Q: A single helix-borne arginine stands out in a site otherwise made of loops. It belongs to the target, an alkaline phosphatase family protein, and the design is a 94-residue minibinder.

Target: MSVPALSWRKRCKVIFVLGIDAATWVVVKPNLAVLPSFKRLTELGQARELILKEKPVSPSIWCGMFSGKTLEEHGHEDFVLEGRLVKREDIKVDFIWDILEREGKKVKALNVPFVVPPYSFRVDFKPVGFGLPTSEKEWQEELERVSLKAKELMAEKLDVLIVVYTLLDRIQHFHWGEDCVLEWYRKLDCKMGELLLDTGFLNERQNKLIVISDHGFCSFGEAKVQTLPLKSEWGELKGDHHENALLITANIDYPVERPQDVFFALRKEFEGGCR

Starting binder: SEDEEFEELKEEAEQVEEALEKKVEKVVKLRKKIKELERKLRDGDDDDNEKIKKEIKELKGEVQFLNMELGFLMQVHAQLEEQIEFHRERRRRQ

Computed backbone of the complex, before any changes:
């Protein structure tokens, strides 16, 4: 009695959206020699500066990215309305994951910051530090646990996988201008390589990648609009959000020129169904 | 144990709810202060206008930072409630 032979089937495309909160070319571009995964991804795809036309405010940019709407259209900038927390019904847009799921697509989103109430994905993942990692231990834990869960999700048969790392934003808030910022980029770069290069994800021509930050980062006074205070309850802040976000695409035909274009890029890939 | 995990999840959800409430209170208070300062600016106290504008800018920054933290905490709370409900359903089936 022989063991049944492994079957194969035609591969369906997977679109991987990797969000890196506050990632900036200011750190990446001059340091590509020690960021081999960023370097390789810029060679395999197209890298560009994504210049925001809206204030570099994370909630509004993430909301626009996955709804295809500008701040003026979606109205979501604030989690406190008239003395209460915002509810899902206050946000009158459809998100890409809702639309694609209604069309029978399998979508998973991991650690995406902003959805209120949470996106309806059932990913078994407990956020680090109550979602606000503020120590080196918690930043390291987020890096490890998001990466491990992302690997598990990549083994599933998905149409879209969205994964967000949030740690660089908090690290840059408190440490901008310090050598440790690059060291955290190097740690993240290592995990990106494990997920996107070592797995062979981009060896499949049908697979597509968007690496994007919601905004960049800078010293105070360098951005067109100051969005962060000089001091918080967690201590002195060392820098500010910047309008120059990071973008790398591979195998994406839709031109991503604004964060909202991520929505339209995802919509285009599934118009007319899977072939 | 599963019973310990379930009780820990409930404790964490309560802690997040408390943090959410405290931060909402801070936002409400800061917005009231911003409104007061904006009113003073309109009423034309010329000697203090630049000081008032600077204070308004800093308070708006604090609100923005708290707003971001609220978004993360709300996401965490929802994920904790999802895990709590998963444990409740599993216990009903046993």
């Amino acid at each position: 009695m022989s063991v049944p032979a492994l079957s194969w089937r035609k591969r369906c495309k997977v679109i991987f959206v990797l969000g890196i909160d506050a990632a900036t070319w200011v750190v990446v571009k001059p340091n590509l020699a020690v960021l081999p995964s960023f370097k390789r991804l810029t060679e395999l795809g197209q890298a560009r500066e994504l210049i925001l036309k809206e204030k570099p405010v994370s909630p509004s940019i993430w909301c626009g990215m996955f709804s295809g709407k500008t701040l003026e259209e979606h109205g979501h900038e604030d989690f406190v309305l008239e003395g209460r927390l915002v509810k899902r019904e206050d946000i009158k847009v459809d998100f890409i994951w809702d639309i694609l799921e209604r069309e029978g697509k399998k979508v998973k989103a991991l650690n995406v910051p902003f959805v209120v109430p949470p996106y309806s994905f059932r990913v078994d993942f407990k956020p680090v530090g109550f979602g606000l990692p503020t120590s080196e231990k918690e930043w390291q834990e987020e890096l490890e646990r998001v990466s491990l869960k992302a690997k598990e999700l990549m083994a599933e048969k998905l149409d879209v996988l969205i994964v967000v790392y949030t740690l660089l934003d908090r690290i840059q808030h408190f440490h901008w201008g310090e050598d440790c910022v690059l060291e955290w980029y190097r740690k993240l770069d290592c995990k990106m390589g494990e997920l996107l290069l070592d797995t062979g994800f981009l060896n499949e021509r049908q697979n597509k990648l968007i690496v994007i930050s919601d905004h960049g980062f800078c010293s105070f006074g360098e951005a067109k609009v100051q969005t962060l205070p000089l001091k918080s309850e967690w201590g002195e802040l060392k820098g500010d959000h910047h309008e120059n976000a990071l973008l790398i695409t591979a195998n994406i035909d839709y031109p991503v020129e604004r964060p909202q274009d991520v929505f339209f890029a995802l919509r285009k890939e599934f118009e007319g169904g899977c072939r | 144990s599963e019973d310990e995990e379930f009780e820990e999840l409930k404790e964490e959800a309560e802690q997040v709810e408390e943090a959410l409430e405290k931060k909402v209170e801070k936002v409400v208070k800061l917005r009231k202060k911003i409104k007061e300062l904006e009113r003073k600016l309109r009423d034309g106290d010329d000697d203090d206008n630049e000081k008032i504008k600077k204070e308004i800018k800093e308070l708006k920054g604090e609100v923005q930072f708290l707003n971001m933290e609220l978004g993360f905490l709300m996401q965490v709370h929802a994920q904790l409630e999802e895990q709590i409900e998963f444990h409740r359903e599993r216990r009903r089936r046993q």

How certain are the results?

A: All structures and outcomes here are expectations from a structure prediction model, and real binding may differ.

Q: What comes of Glu62Ile, Gln64Ile and Leu70Glu, on the binder's second helix?

A: A large predicted loss, so the start remains the running best. Gln64 lies against the target's Val57, while Glu62 and Leu70 only graze the target. The candidate has no reliable pose, leaving the cause uncertain, though Glu70 would bring charge near the target's hydrophobic Phe79, Val80 and Leu85.

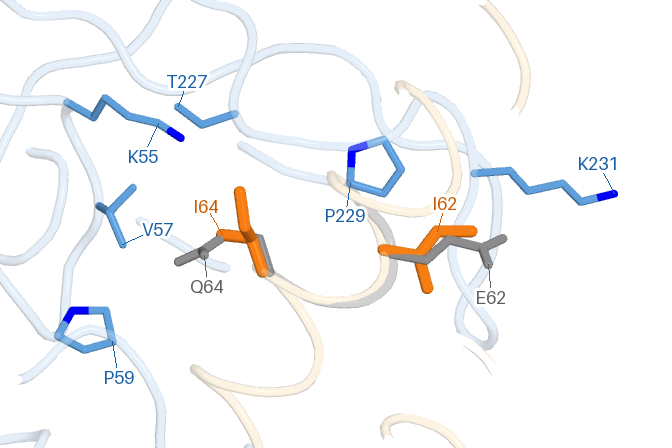
Gln64Ile and Glu62Ile, overlaid on the earlier pose near target Val57 and Pro229, with old side chains gray, new ones orange and target residues blue. The close-ups each come from a single predicted structure, whose polar contacts are dashed; the text goes by what most predictions agree on, which may be fewer bonds.

Q: And Glu69Lys with Val76Tyr, on the same helix?

A: The pair brings a predicted gain and becomes the running best. Glu69 pairs with the target's Arg170 but sits near its like-charged Glu233; lysine forms a salt bridge with Glu233 instead. Tyr76 keeps valine's packing on target Pro127 and Phe130 and reaches Lys126, with a hydrogen bond. Either mutation could be responsible.

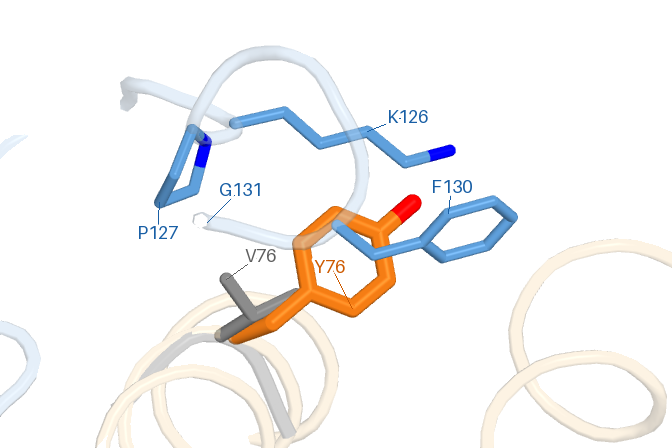
Val76Tyr beside target Lys126, Pro127 and Phe130.

Q: How about Asn67Gln, Lys69Arg and Glu89Lys?

A: This candidate is dropped as a predicted loss. Gln67 stays against the target's Asp78 and Phe79, much like asparagine. Arg69, though still positive, leaves target Glu233 and Trp234 for Leu132, and Lys89 gives up glutamate's salt bridge to target Arg122. The missing charge pairs may contribute.

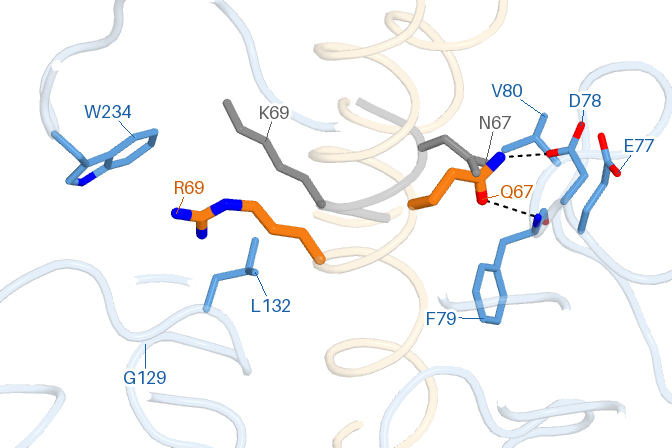
Asn67Gln and Lys69Arg near target Asp78, Phe79, Leu132 and Trp234.

Q: What do Phe65Gln and Met74Gly do?

A: They cause a large predicted loss and are discarded. Gln65 retains much of phenylalanine's place on the target's Leu228, Pro229 and Trp234, but is polar. Glycine removes the side chain that covers target Phe79, Leu85 and Pro118. Both patches probably prefer a hydrophobic partner.

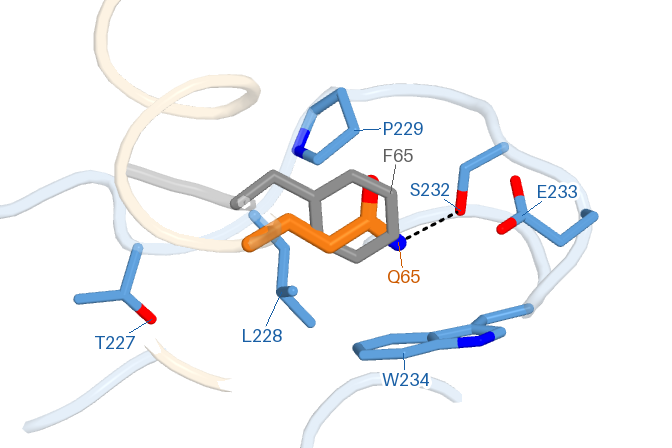
Phe65Gln among target Leu228, Pro229, Ser232 and Trp234.

Q: Take Glu58Asn, Phe72Gly and Gln75Met, all on the second helix.

A: A predicted gain makes this the running best. Where Glu58 has no lasting contact, asparagine meets the target's Pro229 and hydrogen-bonds to the Leu230 backbone. Met75 trades a hydrogen bond to the target's Tyr119 backbone for packing on Asn111, Tyr119 and Pro127. Gly72 surrenders the ring's contacts around target Phe114 and Leu132, but binder Leu73 gains a backbone hydrogen bond with target Phe130, perhaps because there is more room.

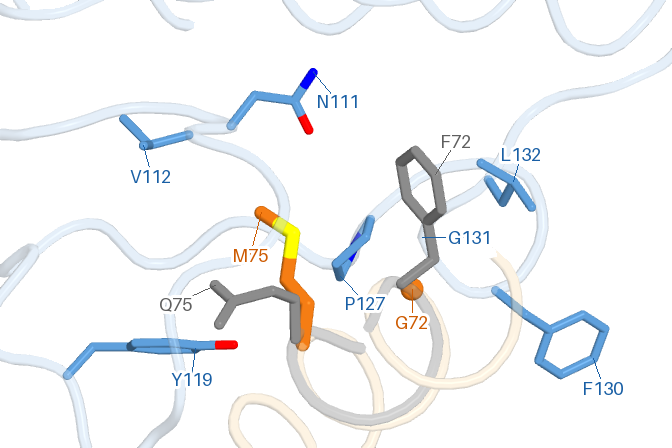
Gln75Met and Phe72Gly near target Asn111, Tyr119, Pro127 and Leu132.

Q: Where do Gly71Asn, Glu82Leu and Phe86Lys lead?

A: To no real predicted change, and the running best stands. Asn71 fills space by the target's Phe79, Pro113 and Phe114, Lys86 finds a salt bridge with target Asp124, and position 82 stays marginal. Binder Met74 and Met75 lose some packing, which may offset the additions.

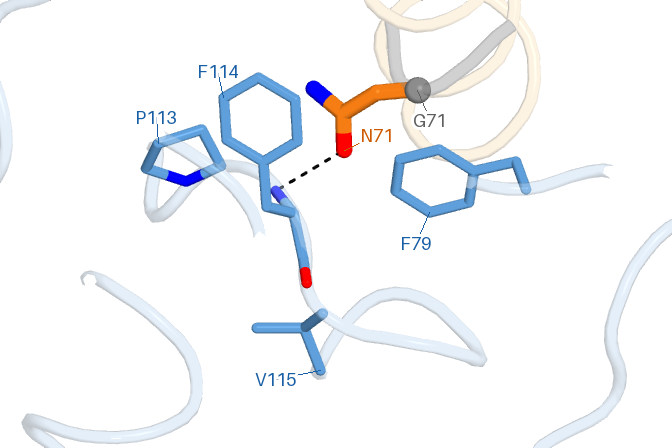
Gly71Asn beside target Phe79, Pro113 and Phe114.

Q: What about Glu12Gln on the first helix, with Tyr76His and Gln79Asn on the second?

A: The predicted loss is large, ruling them out. Neutral Gln12 cannot keep the salt bridge to the target's Lys126. His76 holds only target Phe130, letting go of Lys126 and Pro127, and Asn79 no longer reaches target Asp124, Phe125 or Pro127. The shorter side chains seem to leave this loop poorly covered.

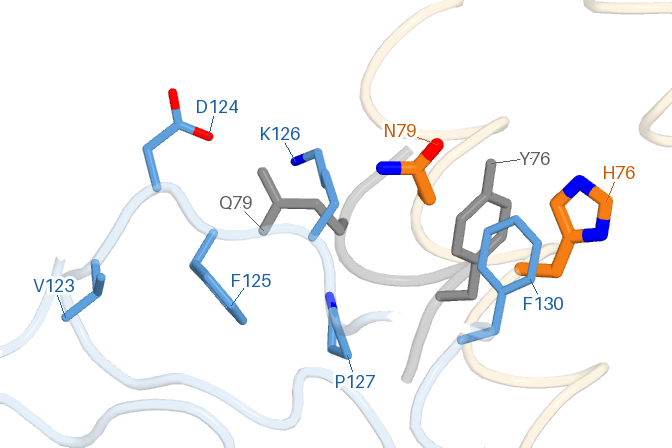
Gln79Asn and Tyr76His along the target loop from Val123 to Phe130.

Q: And Val27Ala on the first helix, with Ala78Arg and Gln79Leu?

A: These give a predicted loss and are not kept. Ala27 scarcely reaches the target's Val80, which valine packs against. Leu79 cannot make glutamine's hydrogen bond to target Asp124 and touches only Lys126. Arg78 adds a hydrogen bond to the target's Pro118 backbone, apparently too little compensation.

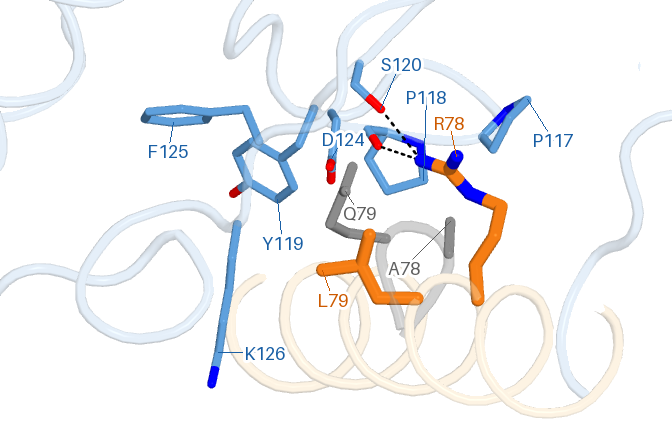
Gln79Leu and Ala78Arg near target Pro117, Pro118, Asp124 and Lys126.

Q: How do Arg31Lys, Lys57Tyr and Tyr76Asn fare?

A: The running best stays, as they bring a large predicted loss. On the first helix, Lys31 preserves arginine's bonds to the target's Asp78 and Val80. Tyr57 keeps target Gln226 and adds Phe220. Asn76, like histidine earlier, abandons target Lys126 and Pro127, making it the likeliest cause, although hydrogen bonds from binder Asn58 and Leu73 also vanish.

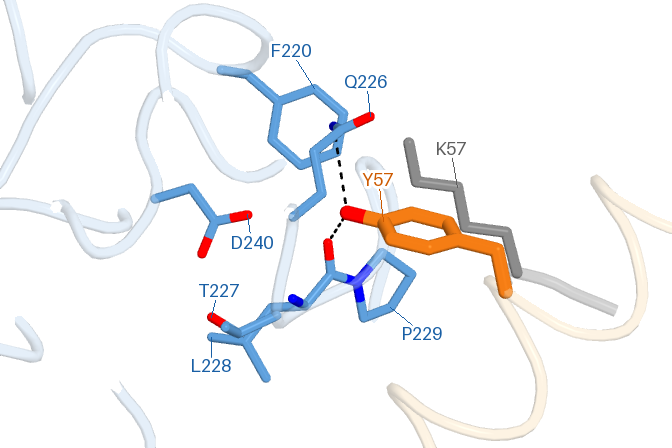
Lys57Tyr beside target Phe220 and Gln226.

Q: What follows from Phe65Met, Met68Asp and Gln79Tyr?

A: A predicted gain, and all three are carried forward. Met65 keeps hydrophobic cover on the target's Leu228, Pro229 and Trp234. Asp68 retains methionine's contact with target Phe114 and Leu132, gives up Leu228 and Trp234, and forms a salt bridge with Arg170. Tyr79 loses the hydrogen bond to target Asp124 but spans Phe125, Lys126 and Pro127. The new charge pair is a plausible contributor, though it is not isolated.

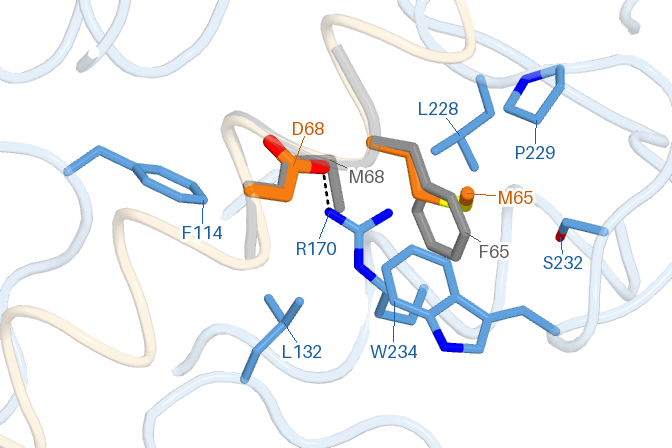
Phe65Met and Met68Asp near target Leu132, Arg170, Pro229 and Trp234.

Q: Consider Val28Gln, Asn67Gly and Lys69Glu.

A: The prediction hardly moves, so none is adopted. Gln28, on the first helix, touches the target's Gly83 as valine does. Gly67 sheds asparagine's hold on target Asp78 and Phe79. Glu69 again sits near target Glu233 and hydrogen-bonds to Trp234, while binder Lys26 takes over the Glu233 salt bridge. Lysine at 69 thus looks dispensable here.

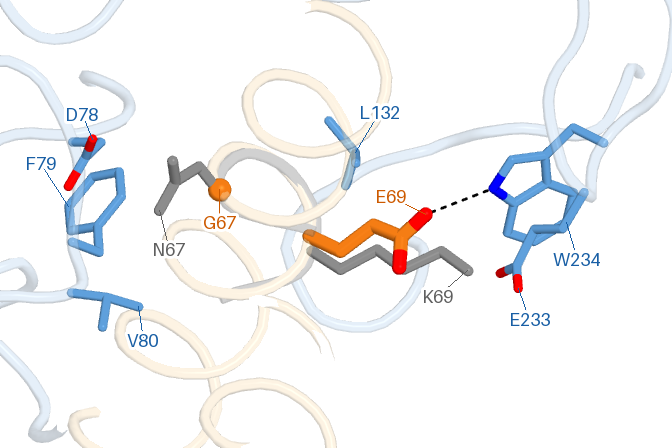
Lys69Glu and Asn67Gly near target Asp78, Phe79, Glu233 and Trp234.

Q: What happens with Lys57Arg, Asn58Asp and Gly71Asn?

A: They come out level in the prediction, leaving the running best in place. Arg57 loosens lysine's contact with the target's Gln226, and Asp58 reproduces the contacts of the similarly shaped asparagine. Asn71 again hydrogen-bonds to the target's Phe114 backbone, and again binder Met75 loses packing, a possible trade-off.

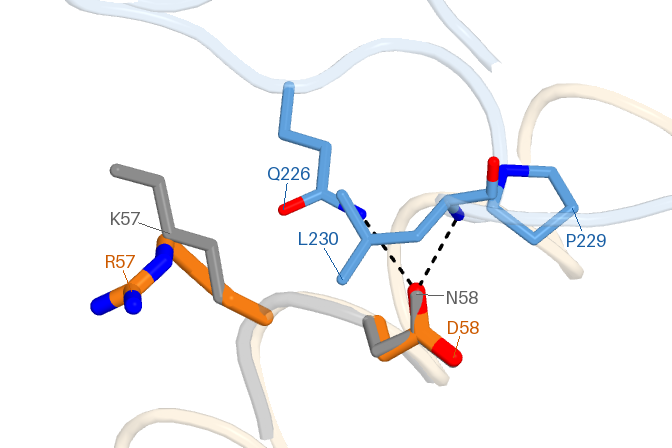
Asn58Asp and Lys57Arg beside target Gln226, Pro229 and Leu230.

Q: And Lys57Arg with Asn67Gln?

A: Neither a gain nor a loss is predicted, and the pair is set aside. Arg57 adds hydrogen bonds to the target's Gln226 and Ala223 backbone, and Gln67 adds one to target Asp78. Such bonds may merely replace bonds to water. This also suggests that Gln67 was not behind the earlier loss.

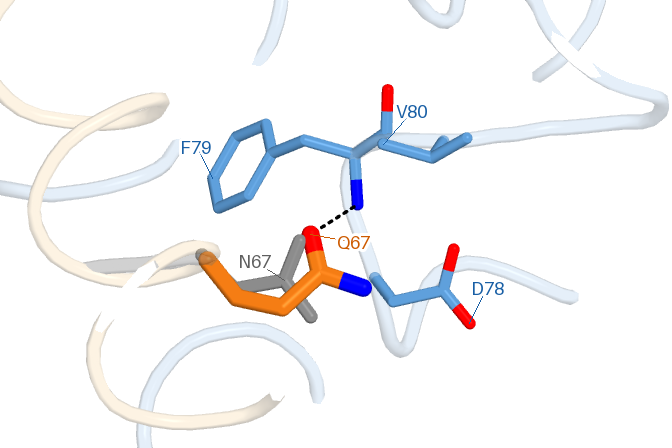
Asn67Gln beside target Asp78, Phe79 and Val80.

Q: What of Gln64Asn and Gly72Glu?

A: The result is a predicted loss, so the running best holds. Asn64 swaps packing on the target's Thr227 for a hydrogen bond to its backbone. Glu72 reaches from glycine's empty space to target Arg170, while binder Asp68 loses that salt bridge and its contact with target Leu132. The neighboring acids probably compete for the arginine.

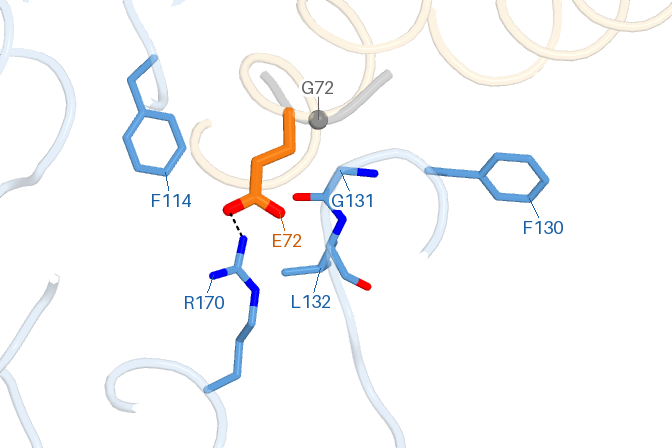
Gly72Glu near target Leu132 and Arg170.

Q: Which design is best overall?

A: The one combining Glu58Asn, Phe65Met, Met68Asp, Glu69Lys, Phe72Gly, Gln75Met, Val76Tyr and Gln79Tyr. It shows a large predicted gain over the start, with a confidently modelled interface.

Its sequence: SEDEEFEELKEEAEQVEEALEKKVEKVVKLRKKIKELERKLRDGDDDDNEKIKKEIKNLKGEVQMLNDKLGGLMMYHAYLEEQIEFHRERRRRQ

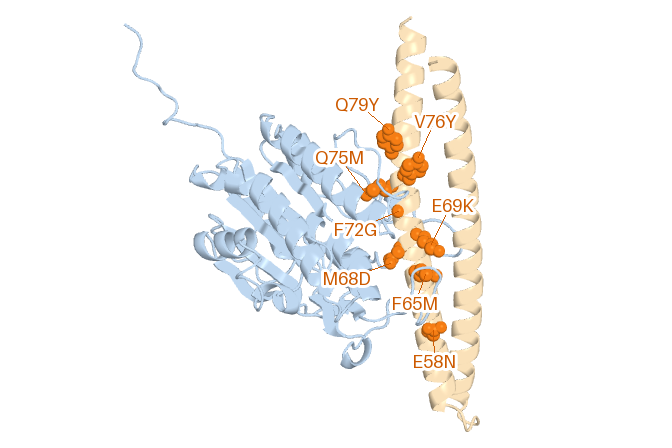
The whole final complex, with the target pale blue, the binder pale orange and side chains that differ from the start as orange spheres.

Q: What does this target want from a binder?

A: The predictions favor an interface carried mainly by the second helix, with hydrophobic side chains at binder positions 65, 74 and 75, and tyrosines at 76 and 79 over the target's Lys126 and Pro127. They favor one acid, at 68, facing target Arg170, glycine nearby at 72, and a short polar residue at 58 for the target's Leu230 backbone. Lys69 complements target Glu233 but appears replaceable. The first helix adds hydrophobic packing on target Val80 and Leu85, and a positive residue at 31 for target Asp78.

They disfavor shorter side chains at 76 or 79, a second acid at 72, and stripping hydrophobic cover from 65, 70 or 74, while extra hydrogen bonds at 57, 67 and 71 bring no evident benefit. Because the mutations come in groups, each single-position preference remains an inference.